Interviewer: The site on our target, a putative SPP1-family phage head-tail adaptor from Bacillaceae, mixes greasy side chains with positively charged arginines and lysines. How does a 66-residue helical minibinder cover the grease while accommodating the charge?

The target sequence: MNIGRLKHRISLIEEVQTETTNGFKQKEWVEVKKTWSDIHTYQRSKKVENDKEFEEVTIVFTLRYQTINKNHRIRYQGKDFIIQSVQDKTFEKRFLEVSASEVV

The starting binder: SREAFFDQAYDIYDAGLSEKEKRAFLRLARRFGIELSPRILRSLRKIKTDEQVAKFLVLLFEEYAQ

Folding the sequences together gives this model.
Amino acid sequence: MNIGRLKHRISLIEEVQTETTNGFKQKEWVEVKKTWSDIHTYQRSKKVENDKEFEEVTIVFTLRYQTINKNHRIRYQGKDFIIQSVQDKTFEKRFLEVSASEVV
Amino acid sequence: SREAFFDQAYDIYDAGLSEKEKRAFLRLARRFGIELSPRILRSLRKIKTDEQVAKFLVLLFEEYAQ
């Protein structure tokens, strides 16, 4: 892993409960920190009935080692991504590979 | 080590893009005994956006990682 490849600044966001001025409780996703990331896309073919194929795209964010889990989401360029997995592939506690998919 | 230098440079620029981060980076370079080239210094001075930080970090890696 080449550390100089982390070229994209992303936001880690968490869901928090807030109250409106009327006392109504609501949930929103708020930024808790920003961090630098590499970004890769992986395509998989997905066959759908009626002879149409759909490509499923998984986004992998490579981050420096830090606290991140499935309670977080990633916000980047105005898009939110649901975290599917977090993996330290080398067990060295240096980098994390975070698989995610875009929220529609 | 060179890895530690870059890791700490990323830590600095995780936090922000202000003059505070520029001063922290300059202290980091001095602590690691790294003399910054004019090219690197110009890139550092221009930082106002995330894209400019990315360019700065790439240039830094190109000049000092080898």

Designer: It begins with helices 1 and 4 against the site, offering hydrophobic groups to target I3 and W36 and acidic ones to target R9, R64 and R94. All structures and effects here are computed predictions, judged at the interface, not measurements. Each mutant is made from, and compared with, the best binder so far, the incumbent.

Interviewer: Take D14N+R45K. Binder D14, in helix 1, forms a salt bridge with target R64 and hydrogen bonds with target R9, T35 and W36. Binder R45, in helix 3, has no lasting contact. What happens to the interaction?

Designer: It is predicted to loosen, so the starting design stays. The mutant cannot be placed reliably on the target. Losing the aspartate's charge may matter, but this pair cannot separate the mutations.

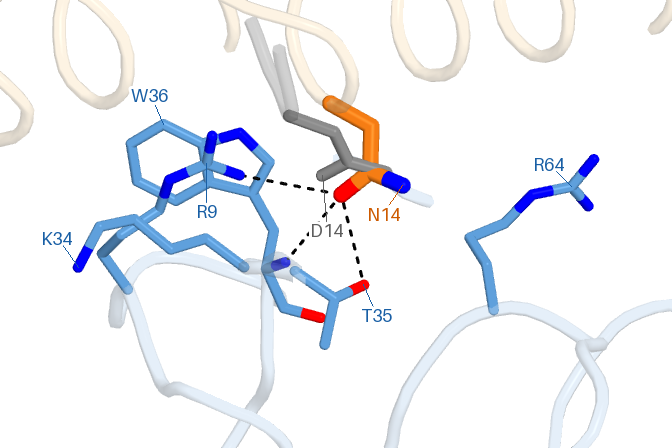
D14N, with the old side chain gray, the new one orange, and target R9, K34, T35, W36 and R64 blue. Each close-up shows one of several predicted models, with close polar atoms joined by dashes; only those that persist from model to model count as bonds in the text.

Interviewer: Binder A15, in helix 1, just grazes target R9. Could A15D cost some grip?

Designer: No, the predicted grip stays about the same, and the incumbent remains. An acid near arginine looks attractive, but the modelled arrangement is too uncertain to show any pairing.

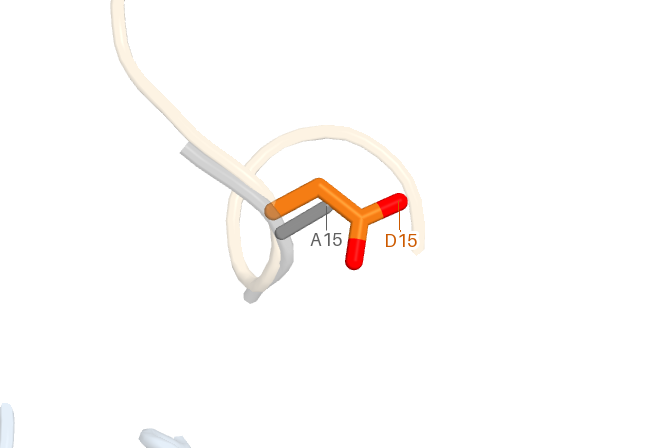
A15D, with no target residue close enough to draw.

Interviewer: Binder Y10, in helix 1, lies against target I3, L6, W36 and R64, and hydrogen-bonds to the target backbone at I3 and L6. Would Y10H mature affinity?

Designer: No, it erodes predicted affinity, and no dependable binding geometry emerges. Histidine is shorter and more polar, so it probably cannot match tyrosine's reach and packing.

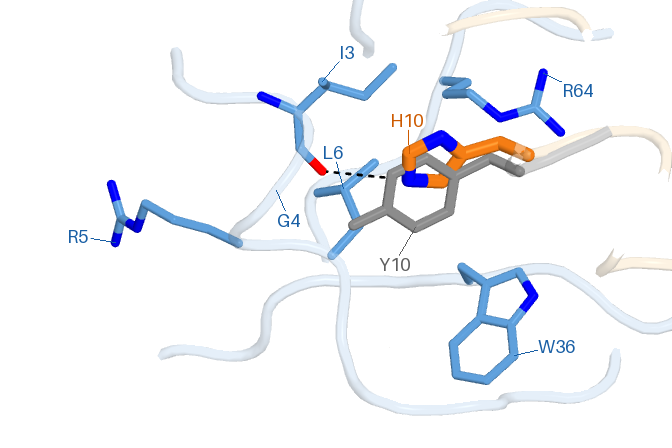
Y10H among target I3, L6, W36 and R64.

Interviewer: In helix 4, binder F61 rests on target N2 and I3. Is F61L an upgrade?

Designer: More of a sidegrade in the predictions, and it is not kept. Leucine's contacts are unresolved, though the result suggests that the aromatic ring is dispensable.

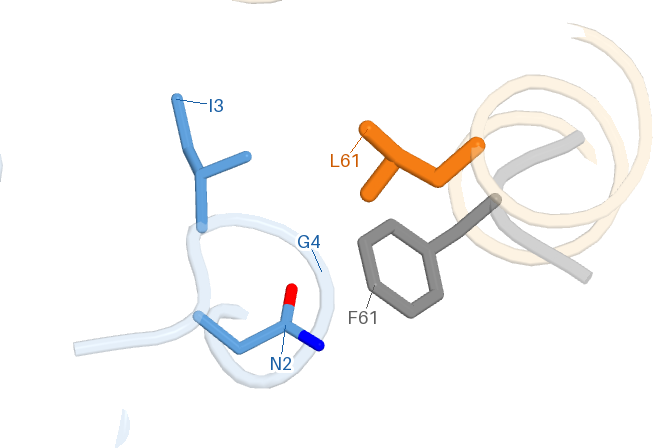
F61L beside target N2, I3 and G4.

Interviewer: Y10A removes the ring that meets target I3 and W36, along with the hydroxyl. What does that do to the interaction?

Designer: The computed interaction loosens, with no trustworthy placement. A methyl group presumably leaves the ring's space empty, and it offers the target backbone no hydrogen bond.

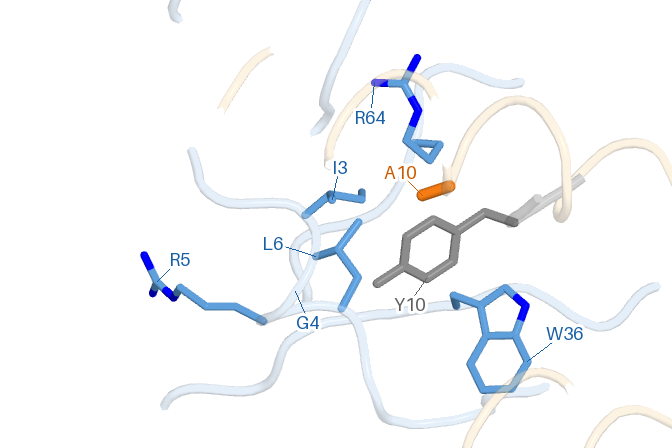
Y10A among target I3, L6, W36 and R64.

Interviewer: D14Q replaces the aspartate that engages target T35, W36 and R64. Could it cost grip?

Designer: Yes, the modelled grip loosens. Where glutamine would sit is unclear, but a longer, neutral side chain may fit those polar partners poorly.

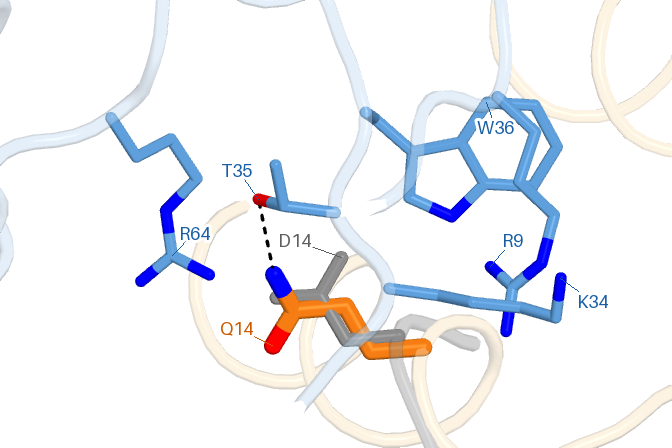
D14Q near target R9, T35, W36 and R64.

Interviewer: F6L+Y10M changes two helix 1 aromatics that touch target I3, the tyrosine also bonding to the target backbone. Is that affinity-maturing?

Designer: No, predicted affinity falls, and the new contacts cannot be read with confidence. Methionine lacks tyrosine's ring and hydroxyl, a plausible cause given the other Y10 mutants, but F6L's share is unknown.

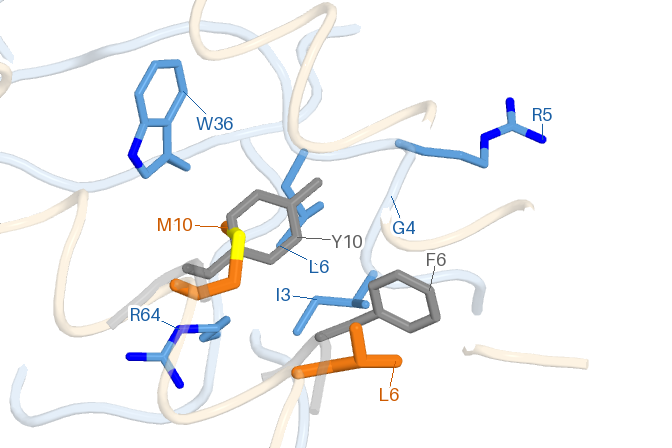
F6L+Y10M with target I3, L6, W36 and R64.

Interviewer: Binder V53, in helix 4, sits against target W36. Is V53Y an upgrade?

Designer: No, a predicted downgrade, without a settled binding mode. Aromatic rings can pack well on tryptophan, but there may be too little room for one here.

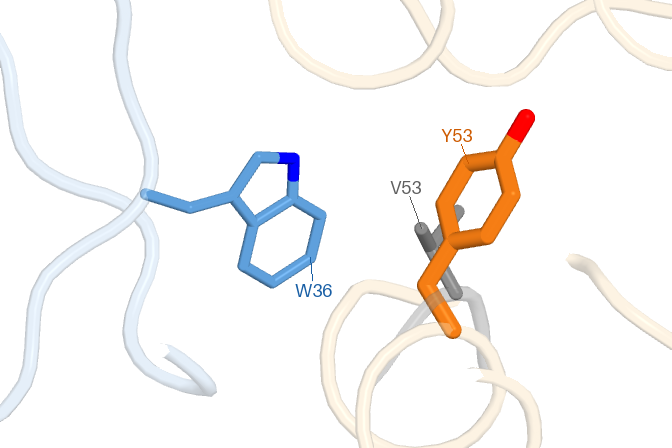
V53Y beside target W36.

Interviewer: Binder D7, in helix 1, pairs with target R64, as does D14 alongside its hydrogen bonds. What does D7E+D14Y do to the interaction?

Designer: It loosens in the model, and the geometry is uncertain. Glutamate keeps the charge at position 7, whereas tyrosine puts bulk into a compact polar network. That makes D14Y the likelier culprit, though it is not isolated.

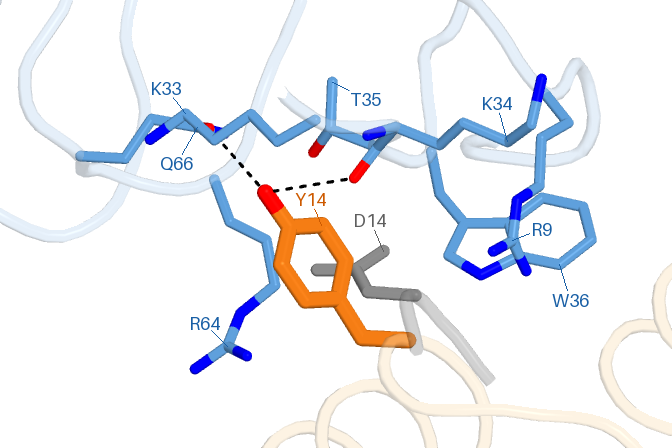
D14Y near target R9, K33, T35, W36 and R64.

Interviewer: D14N alone keeps the aspartate's shape but removes the charge facing target R64. Could that cost grip?

Designer: Yes, the predicted grip weakens without any help from R45K. No reliable structure shows why, but in this incumbent the charge appears to be useful.

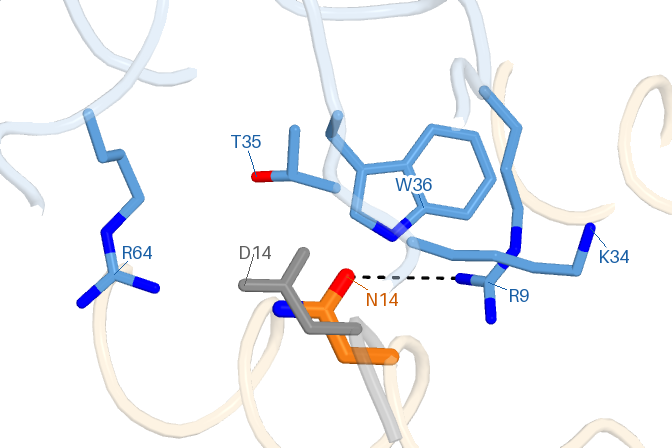
D14N near target R9, T35, W36 and R64.

Interviewer: Binder Y13, in helix 1, hydrogen-bonds through its backbone to target W36. Would Y13I mature affinity?

Designer: No, computed affinity stays roughly flat, and the incumbent stands. The mutant's contacts are uncertain, but isoleucine has the same backbone groups, which could explain the tolerance.

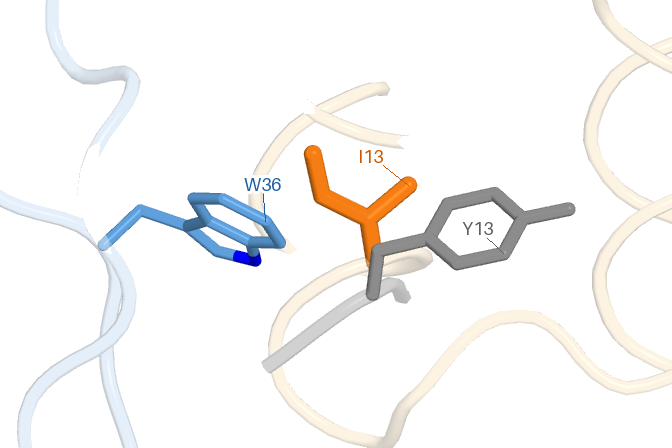
Y13I beside target W36.

Interviewer: Is F6Y, which adds a hydroxyl to a ring resting on target I3, an upgrade?

Designer: No, a predicted sidegrade, so it is not carried forward. Tyrosine still leans on target I3, and its hydroxyl apparently finds nothing useful to do.

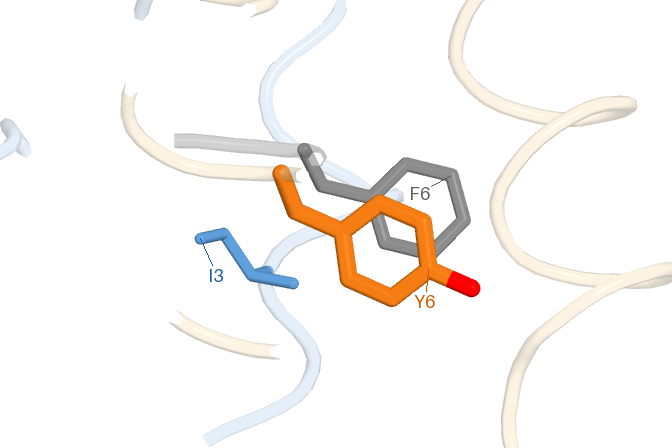
F6Y beside target I3.

Interviewer: Binder A54, in helix 4, touches target K7. What does A54E do to the interaction?

Designer: It is predicted to loosen, leaving no clear docking arrangement. A nearby lysine does not guarantee a salt bridge, and glutamate may be too large or too polar for alanine's spot.

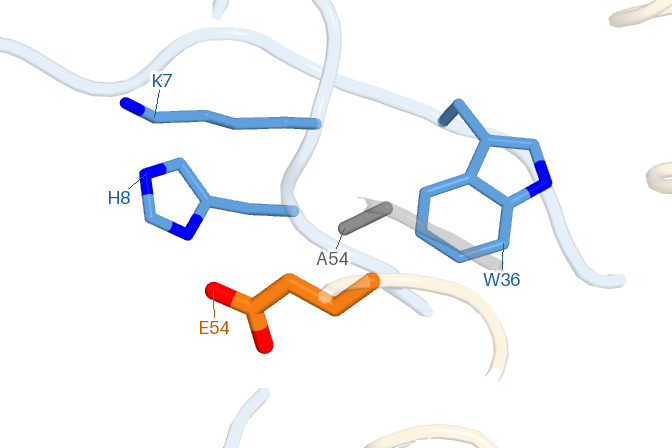
A54E with target K7, H8 and W36.

Interviewer: Y10D+F61N replaces the tyrosine lying between target I3 and W36 and the phenylalanine on target N2 and I3. Could it cost grip?

Designer: Yes, the computed grip slackens, and the contacts are undetermined. Both mutations put small polar groups against hydrophobic surface, so either could contribute.

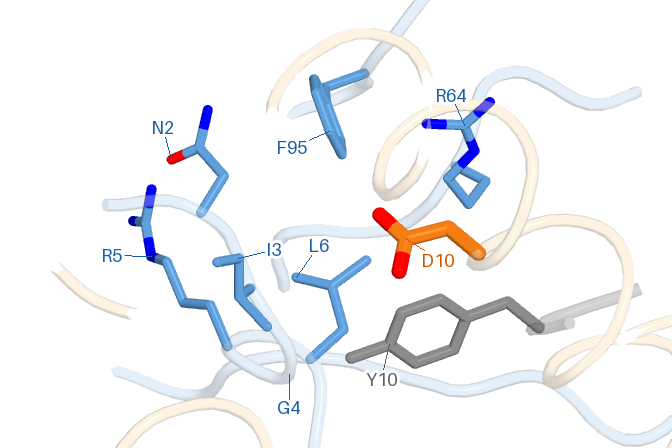
Y10D near target I3, L6, R64 and F95.

Interviewer: Y10L+G16T swaps that same tyrosine and a binder loop glycine that brushes target R9. Is it affinity-maturing?

Designer: No, predicted affinity erodes, with no convincing fit. Leucine is greasy but cannot reproduce tyrosine's hydrogen bonds, and threonine might strain a loop that suits glycine. Their effects cannot be told apart.

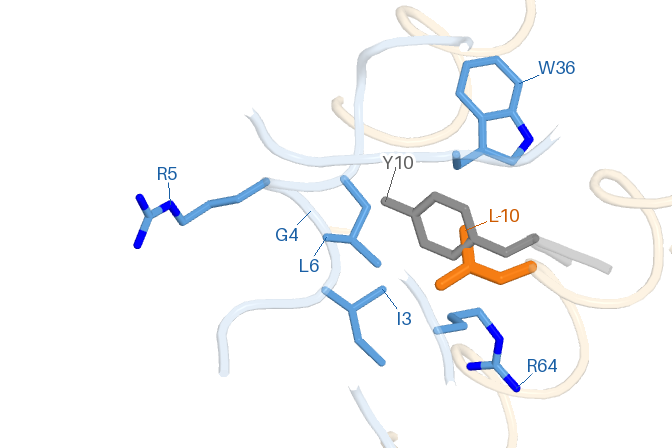
Y10L among target I3, L6, W36 and R64.

Interviewer: F61V shrinks the side chain lying on target N2 and I3. Is it an upgrade?

Designer: Yes, a large predicted upgrade, and it becomes the incumbent. Valine keeps the contact with target I3 and gives up N2. Since leucine made little difference, valine's shorter, beta-branched shape may be what lets helix 4 settle against the target. The contacts alone do not explain so large a gain.

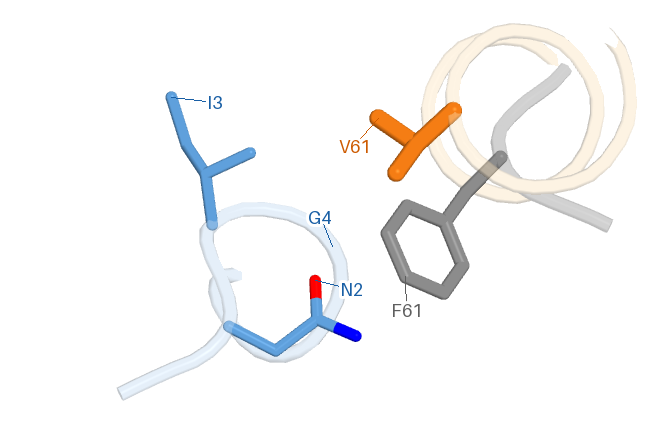
F61V beside target N2, I3 and G4.

Interviewer: On top of F61V comes F6L+E35R. Binder F6 touches target I3, while binder E35, in a loop, has no consistent partner on the target. What happens to the interaction?

Designer: It tightens in the prediction, and both mutations join the incumbent. Binder L6 only skims target I3, and R35 makes no lasting contact. Elsewhere, binder L57 now meets target W36, and V61 reaches target G4. Perhaps the smaller leucine lets helix 4 move closer, but neither mutation can be credited alone.

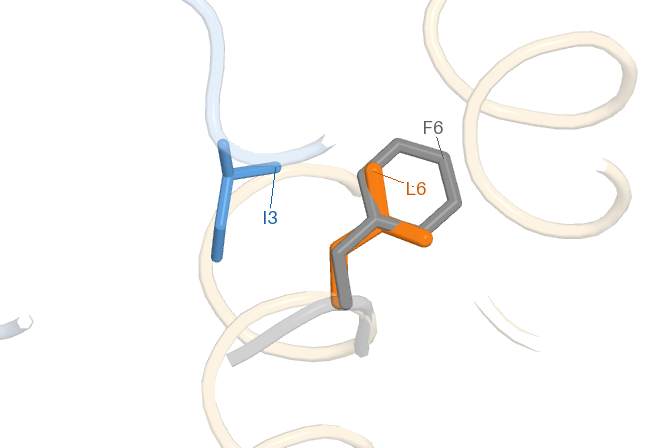
F6L beside target I3.

Interviewer: D7M removes an aspartate that forms a salt bridge with target R64. Could that cost grip?

Designer: No, the predicted grip tightens, making this the incumbent. Methionine lies against target I3, R64, R94 and F95. Binder Y13 also gains a backbone hydrogen bond to target R9, and D14 gains packing against target K33. A flexible, nonpolar chain can cover both hydrophobic residues and the carbon stems of arginines. That probably outweighs the lost bridge, especially as binder D11 and D14 still pair with target R64.

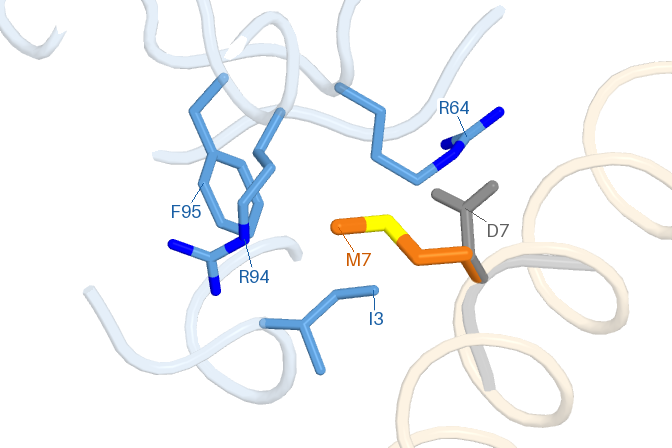
D7M among target I3, R64, R94 and F95.

Interviewer: Consider E3K+D14N. Binder E3, in helix 1, pairs with target R94, and D14 now has salt bridges to target K33 and R64. Would this mature affinity?

Designer: No, predicted affinity stays about level, so the incumbent holds. Binder K3 puts a positive charge near target R94. N14 loses the salt bridges and the packing on target K33, but keeps its hydrogen bonds with target R9, T35 and W36. Binder Y10 trades packing on target R64 for target L6, and Y13 loses its bond to target R9.

Those contacts do not explain why so little changes. D14N alone hurt the starting design, so perhaps this better-packed interface depends less on that charge, though E3K's presence clouds the comparison.

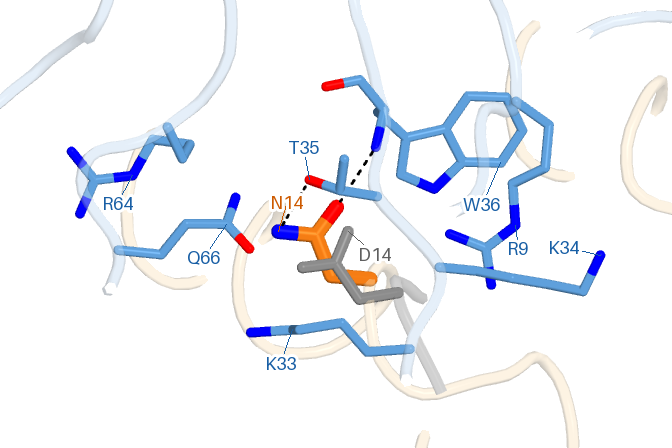
D14N near target R9, K33, T35, W36 and R64.

Interviewer: Which design comes out best overall?

Designer: The one carrying F6L+D7M+E35R+F61V. It is predicted to bind far better than the start, and its interface is modelled with confidence.

Its sequence: SREAFLMQAYDIYDAGLSEKEKRAFLRLARRFGIRLSPRILRSLRKIKTDEQVAKFLVLLVEEYAQ

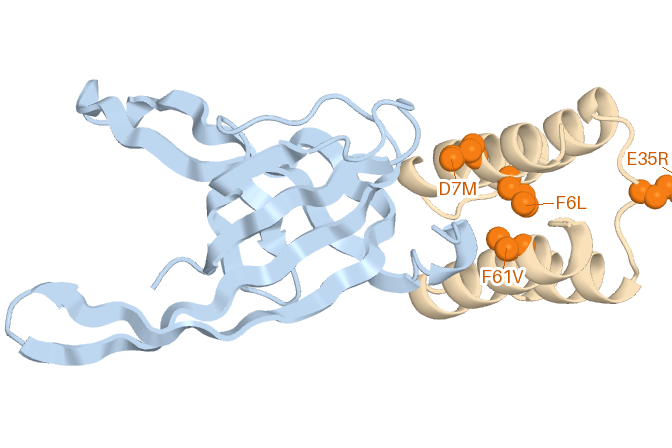
The final complex, with the target pale blue, the binder pale orange and the side chains that differ from the start as orange spheres.

Interviewer: So what does this target want from a binder?

Designer: In helix 1, the predictions favor tyrosine at position 10, covering target I3, W36 and R64 while bonding to the backbone of I3. Every mutant that replaced it fared worse. They favor aspartate at 14, hydrogen-bonded to the target strand at T35 and W36 and paired with target K33 and R64. Binder E3, D11 and D50 supply further salt bridges, to target R94, R64 and R9 respectively, although none is tested alone. Position 7 does better with methionine than with aspartate.

In helix 4, they favor compact hydrophobic side chains: valine at 61 against target I3 and G4, with binder V53, A54 and L57 around target W36 and V58 on target K7. They argue against tyrosine at 53, glutamate at 54 and longer neutral residues at 14. Despite the site's positive charge, adding acids brings no predicted gain. The models favor keeping the polar anchors and fitting nonpolar side chains closely around them.